# Mutational analysis of a nanobody against diacetylchitobiose deacetylase

The target is diacetylchitobiose deacetylase from Nitrososphaerota.

Target sequence: MKKILVVCAHPDDETLGLGGTIVKHSQNGDQVFVVIFADGESARSNSKKNIVMRKNQAKKVATILGIEKIKFLDYRDQTLDTISSLVLAKKLEKIIEEYNPDTIYTHFWGDVNQDHKKIFDITLIAARPTPNSNIQRLICYETPSSTEWGNASFKPNLFVEITPFLKKKIAAVEIYKNEIHEYPHPRSDKSIVTRSNFWGSSIGVMNAEAFIVLRDIEKI

Starting nanobody (VHH), numbered sequentially: QVQLVESGGGLVQAGGSLRLSCAASGYTSSIIFMGWYRQAPGKERELVAGIAVIGGSTYYADSVKGRFTISRDNAKNTVYLQMNSLKPEDTAVYYCAALVYGPSVYEYWGQGTQVTVSS

Predicted complex (target, then binder):
Amino acid sequence: MKKILVVCAHPDDETLGLGGTIVKHSQNGDQVFVVIFADGESARSNSKKNIVMRKNQAKKVATILGIEKIKFLDYRDQTLDTISSLVLAKKLEKIIEEYNPDTIYTHFWGDVNQDHKKIFDITLIAARPTPNSNIQRLICYETPSSTEWGNASFKPNLFVEITPFLKKKIAAVEIYKNEIHEYPHPRSDKSIVTRSNFWGSSIGVMNAEAFIVLRDIEKI
Amino acid sequence: QVQLVESGGGLVQAGGSLRLSCAASGYTSSIIFMGWYRQAPGKERELVAGIAVIGGSTYYADSVKGRFTISRDNAKNTVYLQMNSLKPEDTAVYYCAALVYGPSVYEYWGQGTQVTVSS
Repeated sequence: MKKILVVCAHPDDETLGLGGTIVKHSQNGDQVFVVIFADGESARSNSKKNIVMRKNQAKKVATILGIEKIKFLDYRDQTLDTISSLVLAKKLEKIIEEYNPDTIYTHFWGDVNQDHKKIFDITLIAARPTPNSNIQRLICYETPSSTEWGNASFKPNLFVEITPFLKKKIAAVEIYKNEIHEYPHPRSDKSIVTRSNFWGSSIGVMNAEAFIVLRDIEKI
Repeated sequence: QVQLVESGGGLVQAGGSLRLSCAASGYTSSIIFMGWYRQAPGKERELVAGIAVIGGSTYYADSVKGRFTISRDNAKNTVYLQMNSLKPEDTAVYYCAALVYGPSVYEYWGQGTQVTVSS
């Protein structure tokens, strides 16, 4: 049984990047914990109502995907880059101590979204492999409609078959109303399926999610 | 079409217990999630407990964890919320909700049932 921590900037990142992999972990008896730093509802009208709605969507998604616990830190959208990396990293360190994960998924560093870059940076700090650390794997996930528009190439070295879990991933994407777009937008259902087919064909399966493993530690 | 009927609300003293029921009828075969929201006066409707139909994974809000238990009777398409150690701040209208997966995901709501916890 593995303990998995997924570190996200915004609600829906966990679904878009690794929704199928989360289902796989849950069905294998692994405990999946998700932390979401920001609310995702910056300068919009009725932002307070929308923040609550978005959290409720995330909680329902977490239930369907088999996430053990989802934690919201309630930072305001688009403000993470104005907050000290030390402050955010210390917050994440406390969460790591609480859940004691062996595997951490975080954002890819090359995204166009500044909150994603910040989350990557603070995860590197918080996930340092100190002598008392249980962390063995540190993994980056991509984010449709962000990663492909960044200035660095996402070059995966880990592929997870999600063929039997794709239906749950798509259902979770649909729960996040107002985040669904028509094809050819990268977040459309068809684009999400097509992306999973693209990664799947790279390893001879129908559907996959792709990742970059930054650190993989084998201890006795 | 899914219809949700809640029952089991009422007035209870602090420290007491209530059991809410929500029976689903109609096109229930595509329900993927059932849960309970609550809305106190002047507050937004919040999800307090939920259960995935497949796999049986559950969610609880921090404010109710350890006090509330959600369960589902698959044969009756009924979800239950056992509420123990009730506090005055649990006073709210409680709504049952179901997510149905079809061409998209649709959310259906019950009419709500009042829970009042007196001090």

All structures and binding changes described here are computational predictions, not measurements.

1. The first step combines I51T and Y59L in CDR2. Ile51 only grazes target Thr63, whereas Tyr59 lies against target Lys59 and hydrogen-bonds to it. The pair yields a binder predicted to grip the target far less firmly than the starting design, which remains the baseline. No reliable bound structure emerges. Leucine lacks tyrosine's ring and hydroxyl, a plausible cost, although Thr51 may contribute.

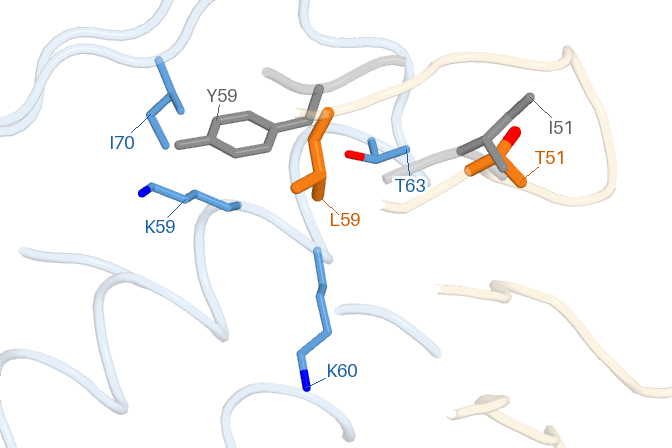
Y59L and I51T near target Lys59, Lys60 and Thr63, with old side chains gray, new ones orange and target residues blue. The close-ups each come from a single predicted structure, whose polar contacts are dashed; the discussion ignores those that don't recur across predictions.

2. S57N and T58L alter CDR2, where Ser57 rests against target Thr63 and Thr58 hardly reaches it. Grafting them onto the baseline improves its predicted grip, and both are carried forward. Asn57 keeps the packing and adds a hydrogen bond to the Thr63 backbone, while Leu58 stays peripheral. Binder Ala52 and Tyr59 gain contact with target Ile64 and Thr63, respectively, and binder Val105 loses target Ala171. The longer amide may reach the backbone more readily than serine, though its effect is not isolated.

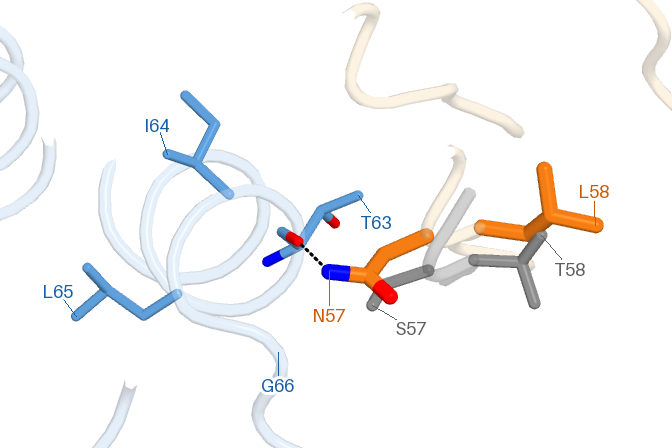
S57N and T58L near target Thr63, Ile64, Leu65 and Gly66.

3. I54R changes a CDR2 residue that skirts target Lys168, and Y101F removes the hydroxyl from a CDR3 ring lying on target Ala171. The variant is predicted to be affinity-enhancing and becomes the baseline. Arg54 remains marginal, but Phe101 covers target Lys167, Ile170 and Ala171. Binder Val105 regains Ala171 and forms a backbone hydrogen bond with target Glu174 while leaving target Ile175, and binder Ala52 releases target Ile64. The less polar ring probably suits this helical patch, though Arg54 may share the credit.

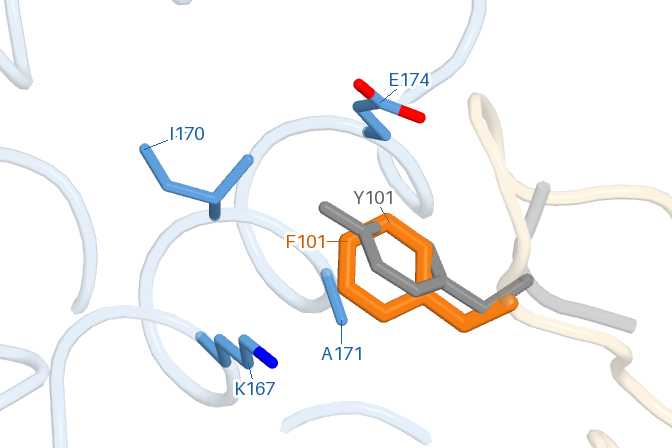
Y101F beside target Lys167, Ile170, Ala171 and Glu174.

4. L99F and V105I enlarge two CDR3 residues. Leu99 sits against target Lys60 and Ile175, and Val105 against target Ala171 and Glu174. Under these mutations, predicted binding is far worse, and the baseline stands. The complex cannot be modelled with confidence. Both replacements are hydrophobic, so excess bulk at either site is a likelier cause than polarity.

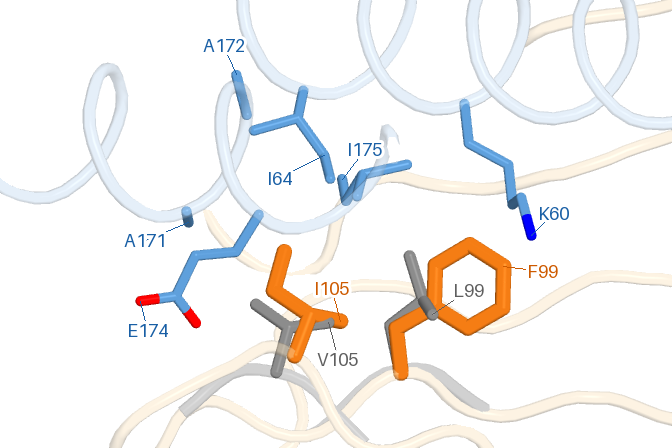
L99F and V105I overlaid on the baseline pose, near target Lys60, Ala171, Glu174 and Ile175.

5. A52S and N57E replace CDR2 residues that both touch target Thr63, with Asn57 also bonding to its backbone. The resulting binder is expected to hold the target far less firmly and is dropped. Ser52 scarcely meets Thr63, and Glu57 contacts target Thr63 and Gly66 without the hydrogen bond. Binder Val105 also loses its bond to target Glu174. The missing bonds and poorer packing at position 52 could together explain the decline.

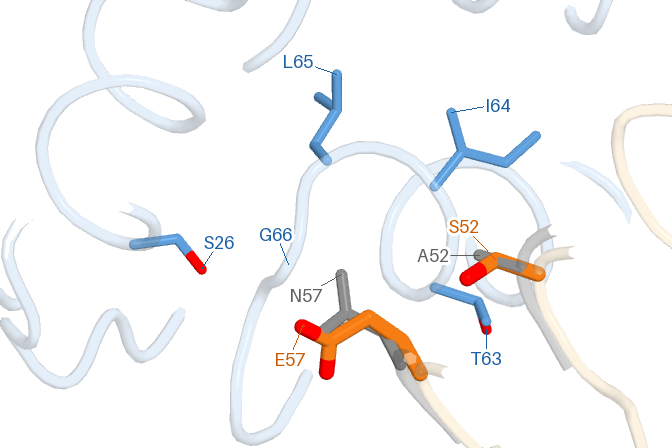
A52S and N57E near target Thr63, Ile64 and Gly66.

6. I51P and Y59L return to CDR2, where Ile51 brushes target Thr63 and Tyr59 now lies across target Lys59 and Thr63. Adding them greatly loosens the modelled grip, so neither is kept. The binder's placement is uncertain. Proline may distort the backbone leading into the loop, and leucine may be a poor substitute for the flat ring.

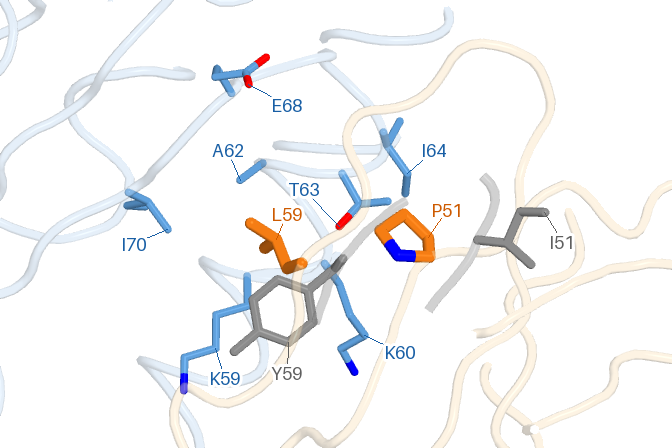
I51P and Y59L overlaid on the baseline pose, near target Lys59, Lys60 and Thr63.

7. P103D and S104R introduce opposite charges at CDR3 positions that, in the baseline, only skim target Glu174. The variant is computed to be strongly affinity-lowering and is set aside. No dependable pose shows whether Arg104 could pair with Glu174. The slight original contacts do not explain the loss, which may reflect a change in loop shape.

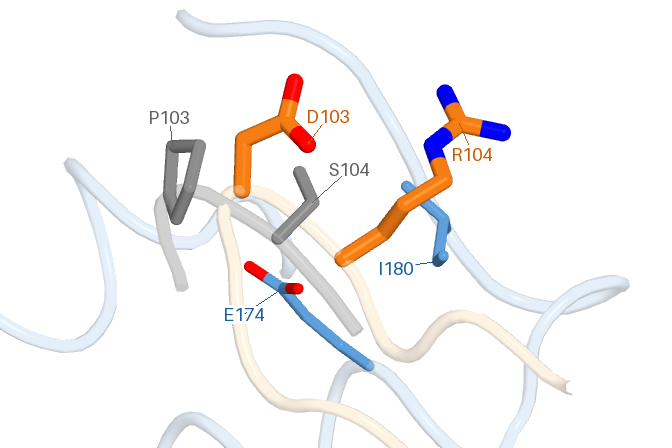
P103D and S104R overlaid on the baseline pose, near target Glu174 and Ile180.

8. G50D and R54N affect CDR2 residues with only glancing contact, to target Thr63 and Lys168 respectively. With both present, modelled binding is much worse, and the baseline is retained. The new contacts cannot be assigned reliably. A charged side chain may be hard to accommodate where glycine has none, but removing Arg54 could also matter.

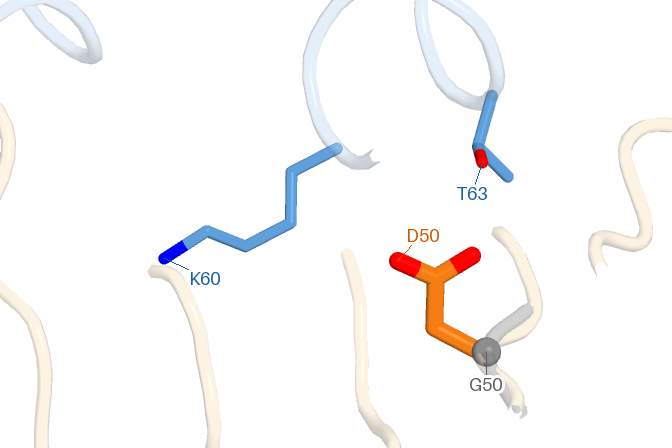
G50D overlaid on the baseline pose, near target Lys60 and Thr63.

9. Y59D replaces the CDR2 ring on target Lys59 and Thr63, and L99V shortens the CDR3 side chain spanning target Lys60 and Ile175. They yield a binder predicted to grip far less firmly, which is not adopted. No well-defined complex results. Both mutations remove packing surface, and any attraction between Asp59 and the target's lysines apparently fails to compensate.

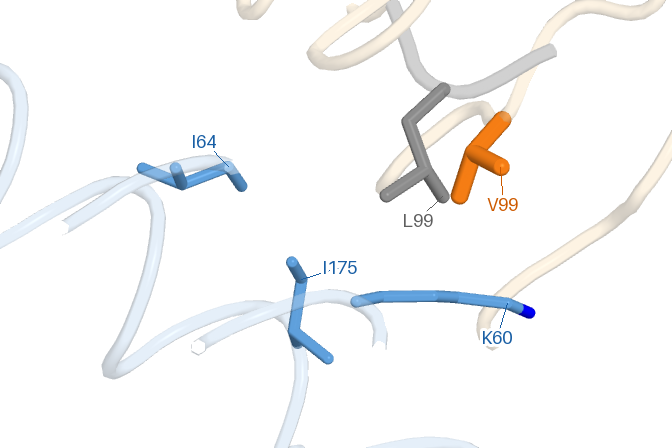
L99V beside target Lys60, Ile64 and Ile175.

10. G50A adds a methyl group and I51L shifts a side-chain branch, at CDR2 positions on the fringe of target Thr63. Grafting them onto the baseline sharply loosens its predicted grip, and both are discarded. The binding geometry is unresolved. Position 50 may have no room for even a small side chain, although Leu51 cannot be excluded as the cause.

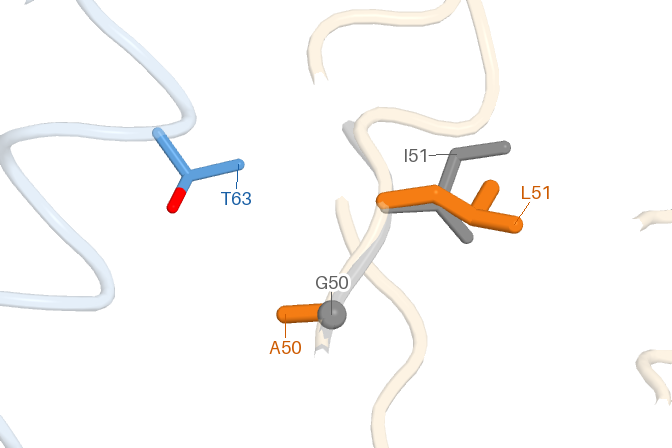
G50A and I51L overlaid on the baseline pose, near target Thr63.

11. I51F in CDR2 and P103G in CDR3 replace residues that hardly engage target Thr63 and Glu174, respectively. The variant is predicted to be roughly affinity-preserving, and the baseline stays. Phe51 remains peripheral, and Gly103 only grazes target Glu174 and Asp189. Binder Ala52 regains target Ile64, binder Leu47 loses target Lys59, and binder Val105 trades its Glu174 hydrogen bond for contact with target Ile175. These shifts may offset one another, and neither original residue appears essential.

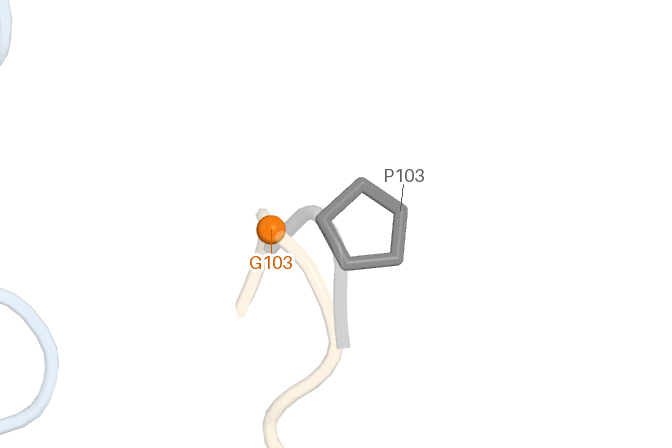
P103G, with no target residue close enough to be drawn.

12. I32E puts a charge in CDR1 where Ile32 meets target Ile64, and L58T restores the original CDR2 threonine at the edge of target Thr63. Under this pair, predicted binding is essentially unaffected, and neither is carried forward. Glu32 makes no lasting contact, and Thr58 stays marginal. Binder Phe101 exchanges target Lys167 for Ile64, perhaps compensating, while binder Tyr59 loses Thr63. The tolerated reversion suggests that Asn57 matters more than Leu58 in step 2.

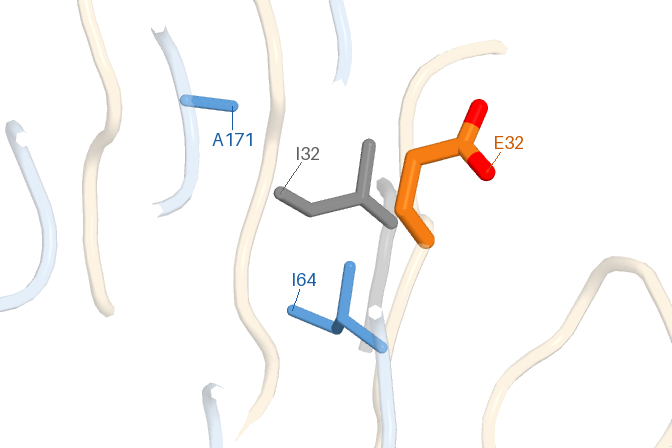
I32E near target Ile64 and Ala171.

13. V105Y and E107P alter CDR3, where Val105 engages target Ala171 and Glu174, and Glu107 forms a salt bridge with target Lys60. The resulting binder is expected to grip far less firmly, leaving the baseline in place. It cannot be positioned with confidence. Proline removes the bridging charge and restricts the backbone, while tyrosine may crowd the target helix; either could be responsible.

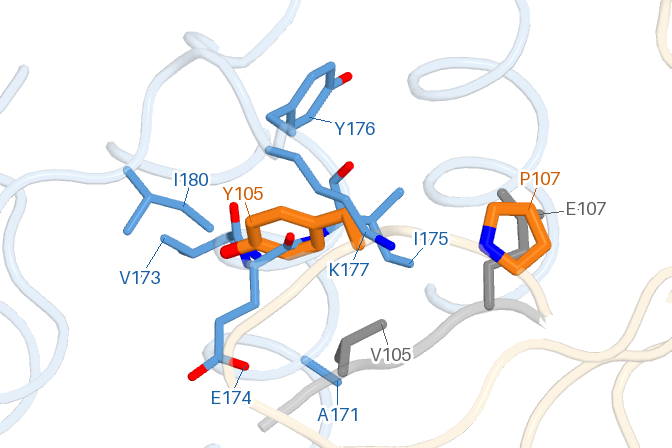
V105Y and E107P overlaid on the baseline pose, near target Ala171, Glu174 and Ile175.

14. Y59S removes the CDR2 ring from target Lys59 and Thr63, and P103S changes the CDR3 proline bordering target Glu174. Introducing them greatly weakens the computed grip, so neither is retained. Ser59 touches and hydrogen-bonds to Thr63 but no longer reaches Lys59, and Ser103 has no stable partner. In the binder framework, Tyr37 loses its packing against target Asn56 and Lys60, and Leu47 its backbone hydrogen bond with Asn56. Since position 103 tolerates glycine, the missing ring is the likelier cause.

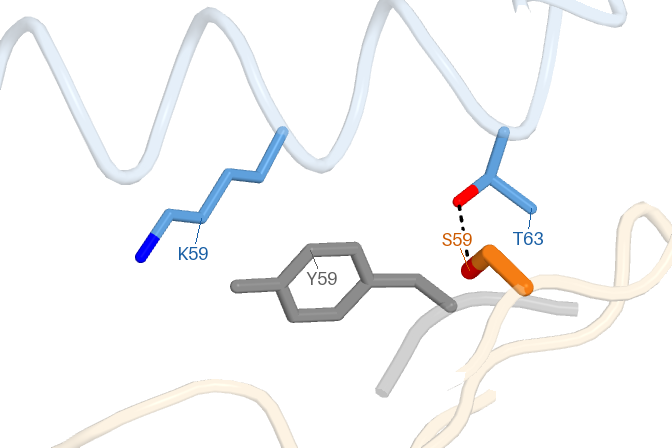
Y59S beside target Lys59 and Thr63.

15. L99G and F101L shrink two CDR3 residues. Leu99 contacts target Lys60 and Ile175, and Phe101 covers target Lys167, Ile170 and Ala171. The variant is predicted to be strongly affinity-lowering and is dropped. No trustworthy bound arrangement is found, possibly because the loop loses too much hydrophobic surface to seat against the two target helices.

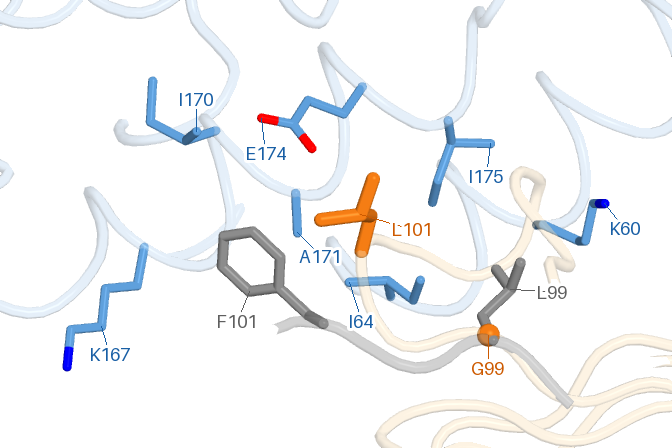
L99G and F101L overlaid on the baseline pose, near target Lys60, Lys167, Ile170, Ala171 and Ile175.

16. G50I and Y59L modify CDR2, where Gly50 just reaches target Thr63 and Tyr59 rests on target Lys59 and Thr63. Under these mutations, predicted binding is far worse, and the baseline is unchanged. The interface is too uncertain to describe. Crowding at position 50 and loss of the ring at 59 would each agree with earlier steps, but cannot be separated here.

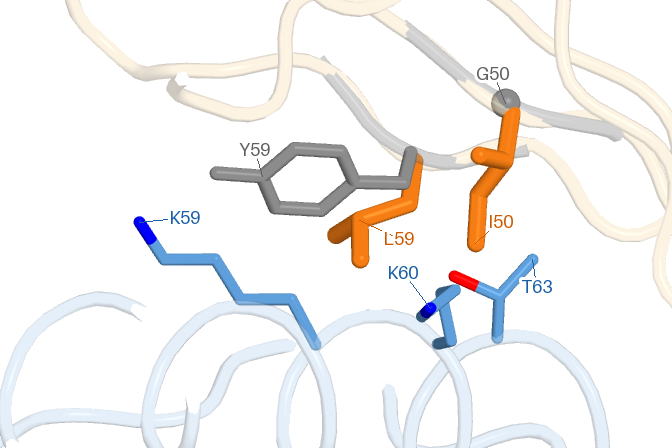
G50I and Y59L overlaid on the baseline pose, near target Lys59, Lys60 and Thr63.

The best design is that of step 3, which carries I54R, S57N, T58L and Y101F and is predicted to bind far better than the starting nanobody, with a confidently modelled interface.

Final sequence: QVQLVESGGGLVQAGGSLRLSCAASGYTSSIIFMGWYRQAPGKERELVAGIAVRGGNLYYADSVKGRFTISRDNAKNTVYLQMNSLKPEDTAVYYCAALVFGPSVYEYWGQGTQVTVSS

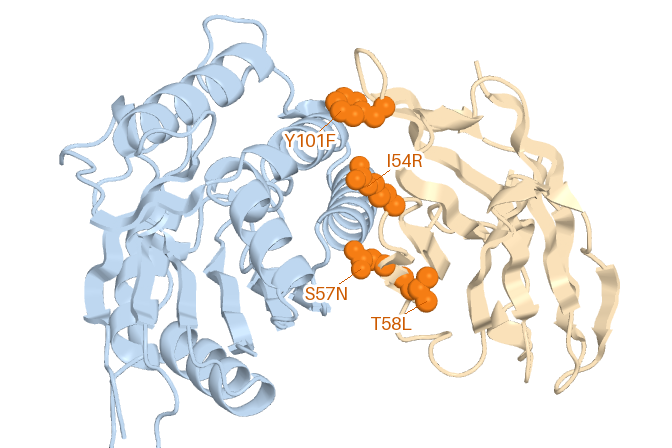
The whole final complex, with the target pale blue, the binder pale orange and side chains that differ from the start as orange spheres.

The predictions favor a binder that spans two helical stretches of the target, although paired mutations make each positional preference an inference. Along target Asn56 to Ile64, they favor tyrosine at binder position 59, a small nonpolar residue at 52, and a neutral amide at 57 that can bond to the target Thr63 backbone. Target Lys60 is met by a salt bridge from binder Glu107 and a hydrogen bond from binder Tyr37. Binder Phe33 adds aromatic packing, and binder Arg45 and Leu47 make backbone hydrogen bonds with target Asn56.

Along target Lys167 to Ile175, the predictions favor closely sized hydrophobic side chains in CDR3: Leu99, Phe101 and Val105. Binder positions 32, 51, 58 and 103 appear to accept some replacements, without predicted gain. Disfavored variants include those that add a side chain at 50, remove the ring at 59, resize 99, enlarge 105, put proline at 107, or place aspartate and arginine at 103 and 104.